User: The target is an ASCH domain-containing protein.

Target sequence: MQYKTTEYNADEHDRWRALTVKQPYATNLVTVESKGGEHEFALKSIEVRSKKTSYRGELMICSAASPEIYGLESGVTLGIVELYDVKPVKKFTPEDWENTTIPENERHRYKNGWGWMMRNPRRVVEHPVKGQLGIYNLVYSKDLIVEYPRAMVIDKESRKLLNKQANERK

Starting minibinder: MYKVELLDKEGNYLYRLVYMSTKEKAREELKELAKILKDSSPYAIIQIRYYTEEEDIVKEAMTVAEAWEIVKKEE

Backbone model:
Amino acid sequence: MQYKTTEYNADEHDRWRALTVKQPYATNLVTVESKGGEHEFALKSIEVRSKKTSYRGELMICSAASPEIYGLESGVTLGIVELYDVKPVKKFTPEDWENTTIPENERHRYKNGWGWMMRNPRRVVEHPVKGQLGIYNLVYSKDLIVEYPRAMVIDKESRKLLNKQANERK
Amino acid sequence: MYKVELLDKEGNYLYRLVYMSTKEKAREELKELAKILKDSSPYAIIQIRYYTEEEDIVKEAMTVAEAWEIVKKEE
Repeated sequence: MQYKTTEYNADEHDRWRALTVKQPYATNLVTVESKGGEHEFALKSIEVRSKKTSYRGELMICSAASPEIYGLESGVTLGIVELYDVKPVKKFTPEDWENTTIPENERHRYKNGWGWMMRNPRRVVEHPVKGQLGIYNLVYSKDLIVEYPRAMVIDKESRKLLNKQANERK
Repeated sequence: MYKVELLDKEGNYLYRLVYMSTKEKAREELKELAKILKDSSPYAIIQIRYYTEEEDIVKEAMTVAEAWEIVKKEE
């Protein structure tokens, strides 16, 4: 059960800093394409926003309620990452752009933005969430959100299918 | 596509952990999950689901402990 931040009690609740991201980008932030244990970086390791932030630390990645993409979960907790740096888009290398998973033809729209740099993805139990803009607080009963120590895994063929479905909804 | 899902011992959905294009790849991930979870969650259920626009069918389900026995037998 999600609680208001004013109800937080460390003996009874867990608190997370959270960020809501549209699919398929939310799943991309907590997914790796190959197996082999822990991975430092997911398919998407840079989330571009119009504003920078001074926050550094763990973020609960949550999927937005919209758009709904077939095969992906919307409106739920997905995983945890570490926000470790923020870099202006104007300083992006080609590799930084690849790490956003933004299609090349859409990148010009973000030229004045900020890349929020994320690492160490791992899945959490999916739980409904009402998202908010920017970084917000989530408060749940203690031990409700159970952490799986690794990221989600997807193969290339499944990734292509999910990306194709996301593009068809533009 | 094949999804590998984790359920609690009562059958409640917990996580969606893996998406794979073939059953064989999904089965290999089931074994990997068993290795990771065998001590902490032996009664949890690992489920392989076949998922298309026309079908949504559980193909295989077993406890983590059962999956771990398969791993031990094969190795």

Reply: Every structure and mutation effect here is inferred from computational predictions, not measured.

User: Binder loop residue T52 makes a backbone hydrogen bond to target Y70. Can I order T to V at position 52 without expecting to lose binding?

Reply: No, binding is predicted to drop, so the starting design remains the current lead. The mutant cannot be placed reliably on the target, which leaves no contacts to explain the loss.

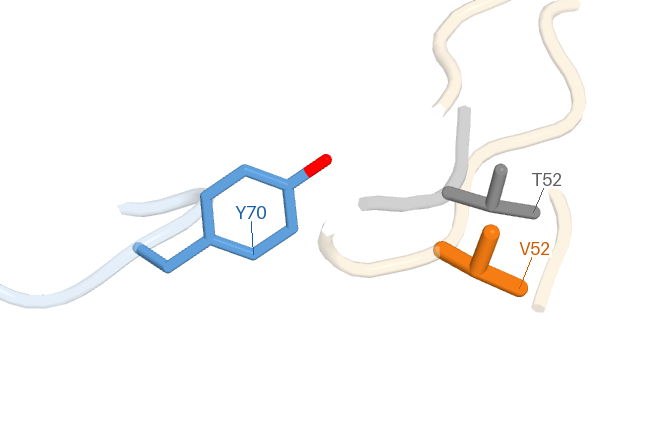
T to V at position 52 near target Y70, with the old side chain gray, the new one orange and target residues blue. Throughout, dashed lines are the polar contacts of just the one model drawn; some don't hold up in repeat predictions, and the text doesn't count them.

User: V18, in the binder's second strand, only grazes target M152 and V153. Would V to A at position 18 be expected to outcompete the current lead?

Reply: Yes, it is predicted to, and it becomes the current lead. Alanine rests against target V153. A smaller side chain may let the strand settle more snugly against the target.

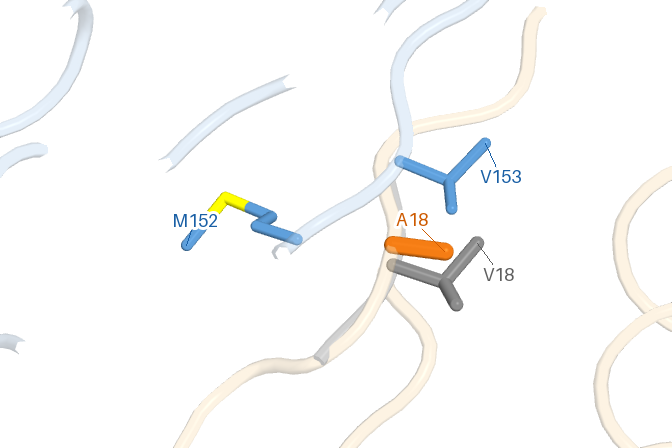
V to A at position 18, with target M152 and V153.

User: L33, in the binder's first helix, now just brushes target R150. Which way does predicted affinity move with L to V at position 33?

Reply: Upward in the predictions, so this mutation is kept too. Valine only skims target Y148, but binder E29 gains contact with target V153, and binder L37 with Y148. Less bulk may help the helix seat itself.

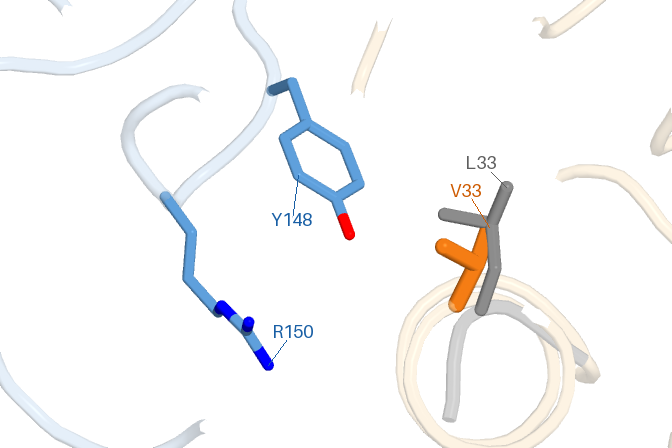
L to V at position 33, with target Y148 and R150.

User: Binder Y15, in the second strand, lies against target V124, V125 and Y148. Is Y to M at position 15 worth synthesizing for tighter predicted binding?

Reply: Yes, modelled binding improves, and the mutation joins the current lead. Methionine keeps those contacts and adds target R123. Binder L17 also gains contact with R123, and binder Y51 with target G71. A flexible, nonpolar chain probably fits this surface better than a rigid ring.

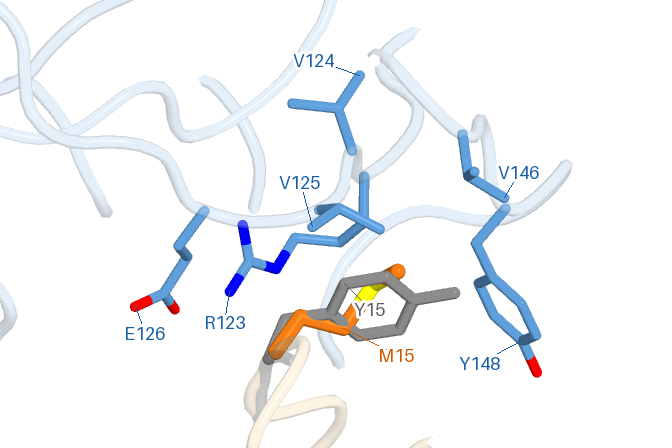
Y to M at position 15, with target R123 through E126, V146 and Y148.

User: E29, in the binder's first helix, leans on target V153. Can I order E to D at position 29 without expecting weaker binding?

Reply: Yes, predicted binding holds steady, and the current lead stays. The shorter aspartate hardly reaches V153, and binder L17 loses target R123. Neither contact seems decisive.

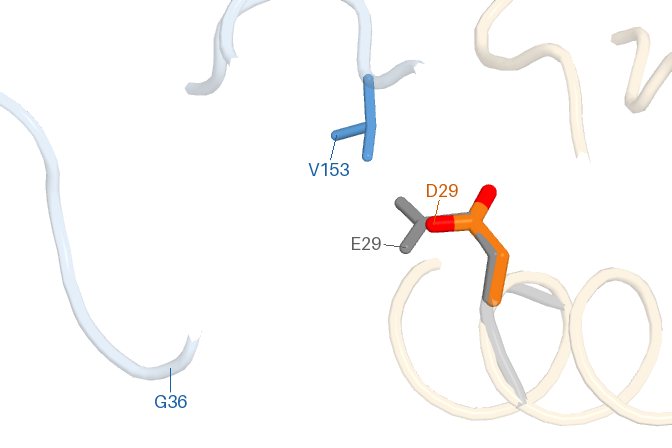
E to D at position 29, with target G36 and V153.

User: Binder strand residue A18 sits against target V153. Would A to Q at position 18 beat the current lead in the predictions?

Reply: No, it is predicted to lose, so alanine stays. Glutamine still touches V153. Binder E29 trades its V153 contact for a salt bridge with target R150, while binder L17 and K25 lose their packing against target R123 and D155, respectively. Since alanine outranks both valine and glutamine, space here is probably tight.

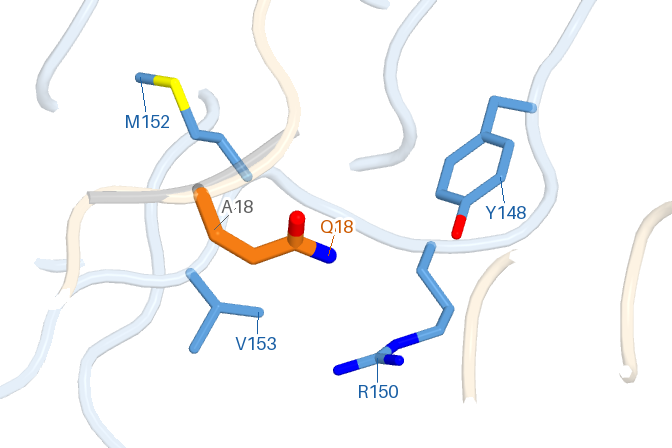
A to Q at position 18, with target Y148, R150, M152 and V153.

User: R16, in the binder's second strand, has a salt bridge with target E73, a backbone hydrogen bond to target R123 and contact with target M152. Where does computed affinity go with R to T at position 16?

Reply: Nowhere; the prediction stays put, as does the current lead. Threonine loses the salt bridge but keeps the other contacts, and binder M15 picks up target E126. The charge pair appears dispensable.

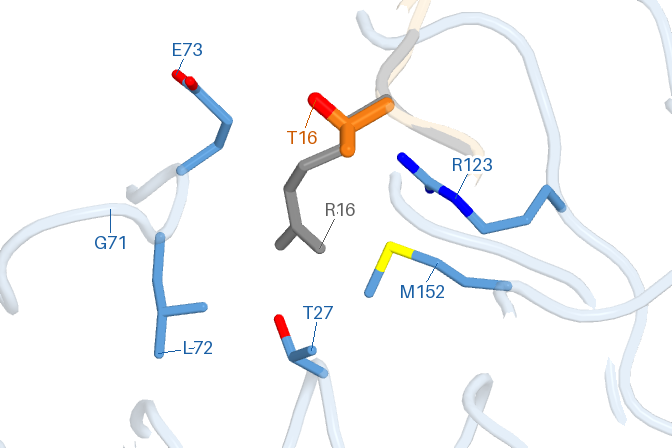
R to T at position 16, with target residues including E73, R123 and M152.

User: Binder loop residue E53 touches target Y70 and Q165, with a backbone hydrogen bond to Y70 and a salt bridge to target R169. Do the predictions justify synthesizing E to Q at position 53 for tighter binding?

Reply: Probably not; predicted binding is unchanged, so the current lead keeps E53. Glutamine preserves everything but the salt bridge, which may add little because water competes for those charges.

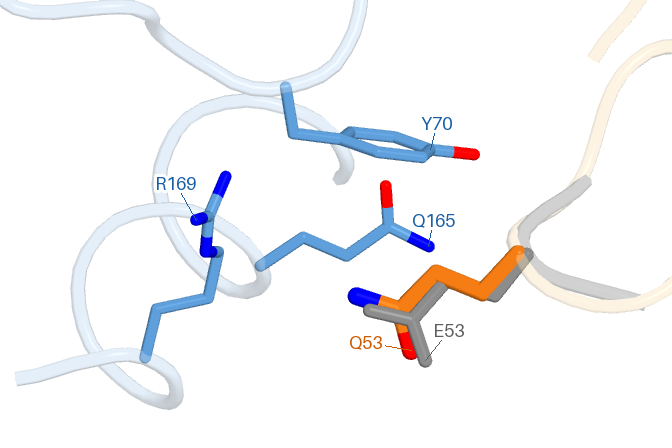
E to Q at position 53, with target Y70, Q165 and R169.

User: Y51, in the binder's third strand, rests on target Y70 and G71. Can I order Y to F at position 51 and expect to retain binding?

Reply: Yes, binding is expected to hold level, leaving the current lead in place. Phenylalanine keeps the Y70 contact and loses G71, suggesting that the hydroxyl contributes little.

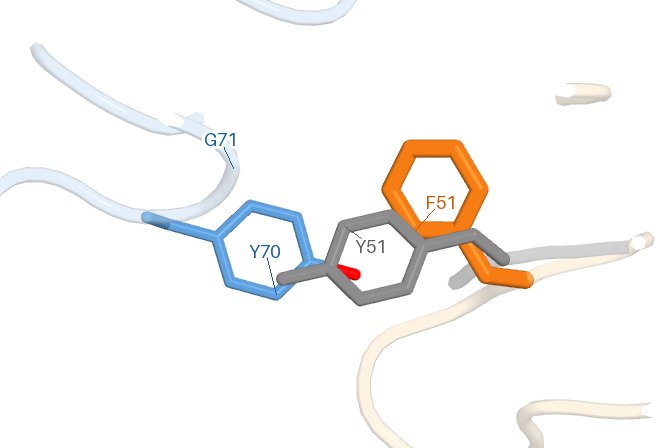
Y to F at position 51, with target Y70 and G71.

User: Binder R16 pairs with target E73 and also contacts target R123 and M152. Would R to L at position 16 be predicted to outcompete the current lead?

Reply: Plausibly not; they are modelled as evenly matched, so arginine stays. Leucine touches M152 and has backbone hydrogen bonds to target R123 and E126. The salt bridge disappears, as does binder L17's contact with R123. As with threonine, backbone bonding may matter more than charge.

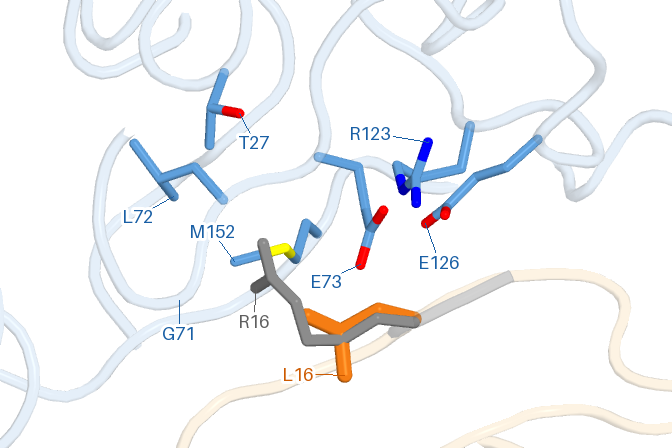
R to L at position 16, with target residues including E73, R123, E126 and M152.

User: Binder helix residue E29 contacts target V153. In which direction does modelled affinity move with E to I at position 29?

Reply: It is predicted to stay level, and the current lead stands. Isoleucine keeps the V153 contact, binder M20 reaches target I154, and binder E32 hydrogen-bonds to the backbone of target G37. However, binder R16 and K25 no longer pack against target M152 and D155, respectively. The gains and losses may cancel.

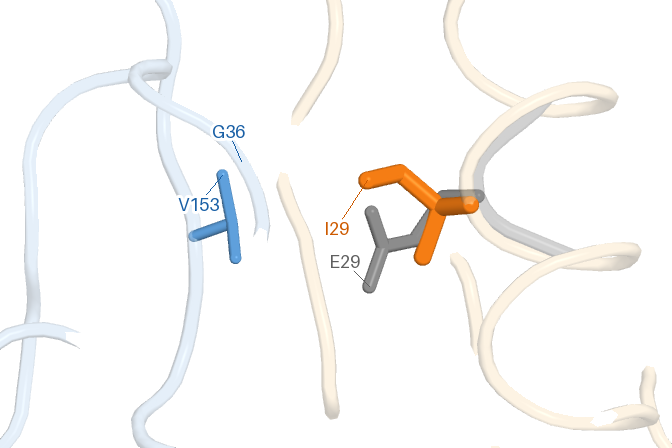
E to I at position 29, with target G36 and V153.

User: Binder E53 meets target Y70, Q165 and R169. Is E to H at position 53 worth making if I want stronger predicted binding?

Reply: Probably not; computed binding looks the same, so the mutation is left out. Histidine retains both Y70 interactions and hydrogen-bonds to Q165, without the R169 salt bridge. The negative charge again seems optional.

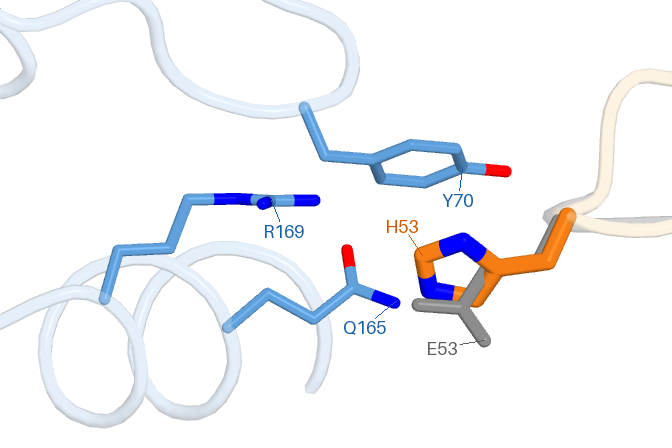
E to H at position 53, with target Y70, Q165 and R169.

User: E to I at position 53 puts a nonpolar side chain where the binder's glutamate touches target Y70, Q165 and R169. Can I order it without expecting a binding penalty?

Reply: Yes, predicted binding is about equal, and the current lead is unchanged. Isoleucine keeps only the packing and backbone hydrogen bond with Y70. Every residue tried here shares those, which may explain the tolerance.

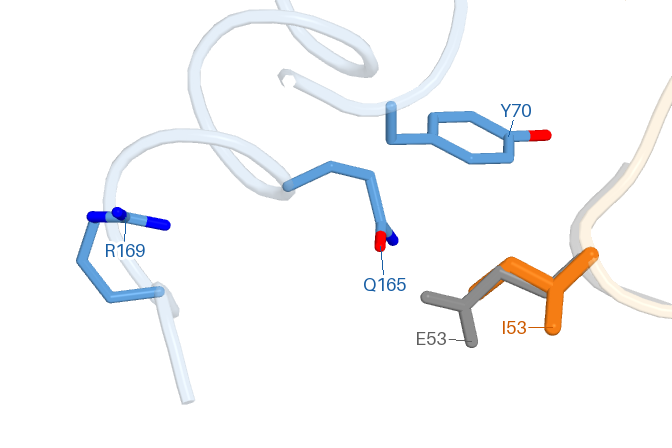
E to I at position 53, with target Y70, Q165 and R169.

User: K25, in the binder's first helix, lies against target D155 and forms salt bridges with it and target E157. Would K to T at position 25 be expected to win against the current lead?

Reply: Plausibly not; the predictions are about even, so lysine remains. Threonine loses both bridges and scarcely reaches D155. Those charge pairs may do little more than repay the cost of shedding water.

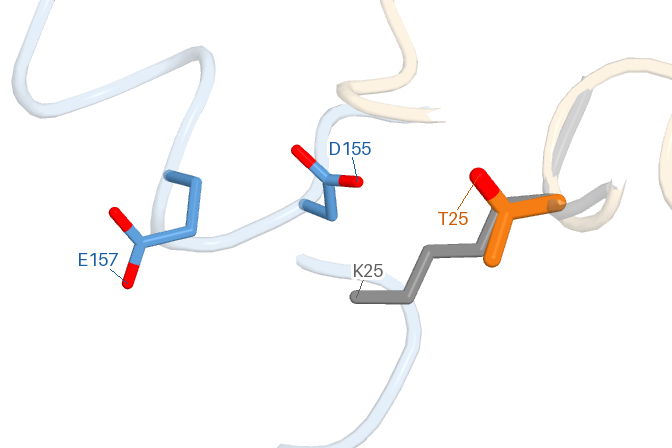
K to T at position 25, with target D155 and E157.

User: Binder loop residue S21 has backbone hydrogen bonds to target D155 and S158, another hydrogen bond to D155, and contact with target E157. How does predicted affinity shift with S to W at position 21?

Reply: The prediction stays put, and the current lead keeps serine. Tryptophan retains the backbone bonds and E157 contact, loses the extra D155 bond and reaches target L161. Binder Y51 also gains a hydrogen bond to the backbone of target G71. The new contacts may offset the lost bond.

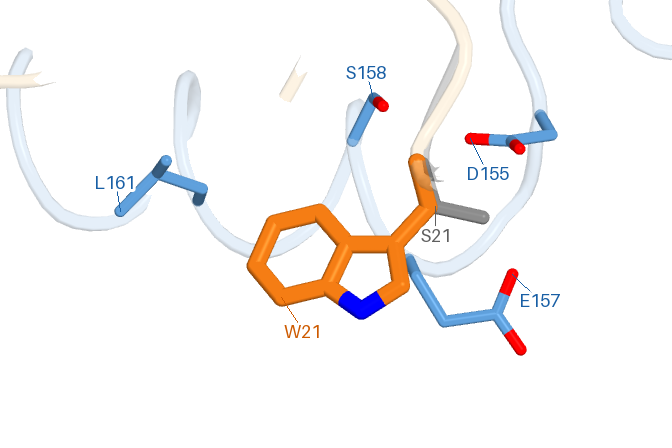
S to W at position 21, with target D155, E157, S158 and L161.

User: L37, in the binder's first helix, presses against target Y148. Does L to I at position 37 merit synthesis for tighter expected binding?

Reply: Probably not; modelled binding is unchanged, so leucine stays. Isoleucine also meets Y148, and its similar size and nonpolar character likely serve equally well.

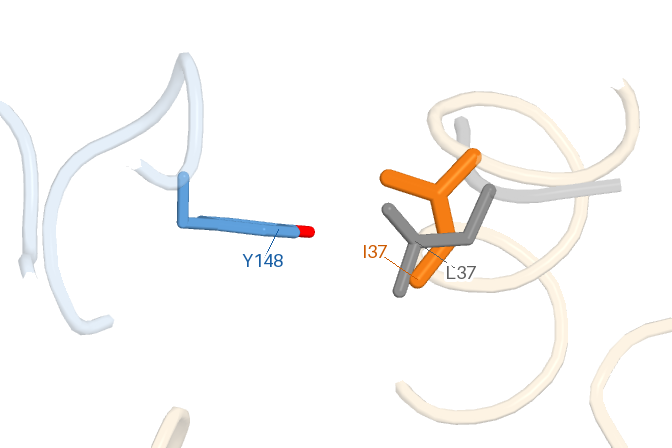
L to I at position 37, with target Y148.

User: Which design ranks best overall, and what does this target want?

Reply: The best combines Y to M at position 15, V to A at position 18 and L to V at position 33. It is predicted to bind far better than the start, with a confidently modelled interface.

Final sequence: MYKVELLDKEGNYLMRLAYMSTKEKAREELKEVAKILKDSSPYAIIQIRYYTEEEDIVKEAMTVAEAWEIVKKEE

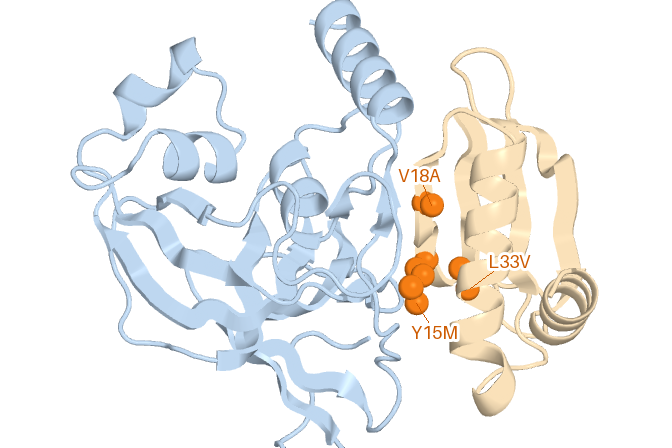
The final complex, with the target pale blue, the binder pale orange and side chains that differ from the start as orange spheres.

The predictions favor an interface built on backbone pairing: binder L14 with target E126, binder L17 with target V153, and binder Y19 with target V153 and D155. Along that binder strand, they prefer flexible, nonpolar methionine at 15 and small alanine at 18. On the helix, they prefer valine to leucine at 33, where it joins binder M15, L17, I36 and L37 in a nonpolar cluster around target Y148.

Binder positions 16, 21, 25, 29, 37, 51 and 53 tolerate the replacements tried, and the salt bridges from 16, 25 and 53 look dispensable when changed one position at a time. The predictions favor avoiding larger side chains at 18, and keeping threonine rather than valine at 52.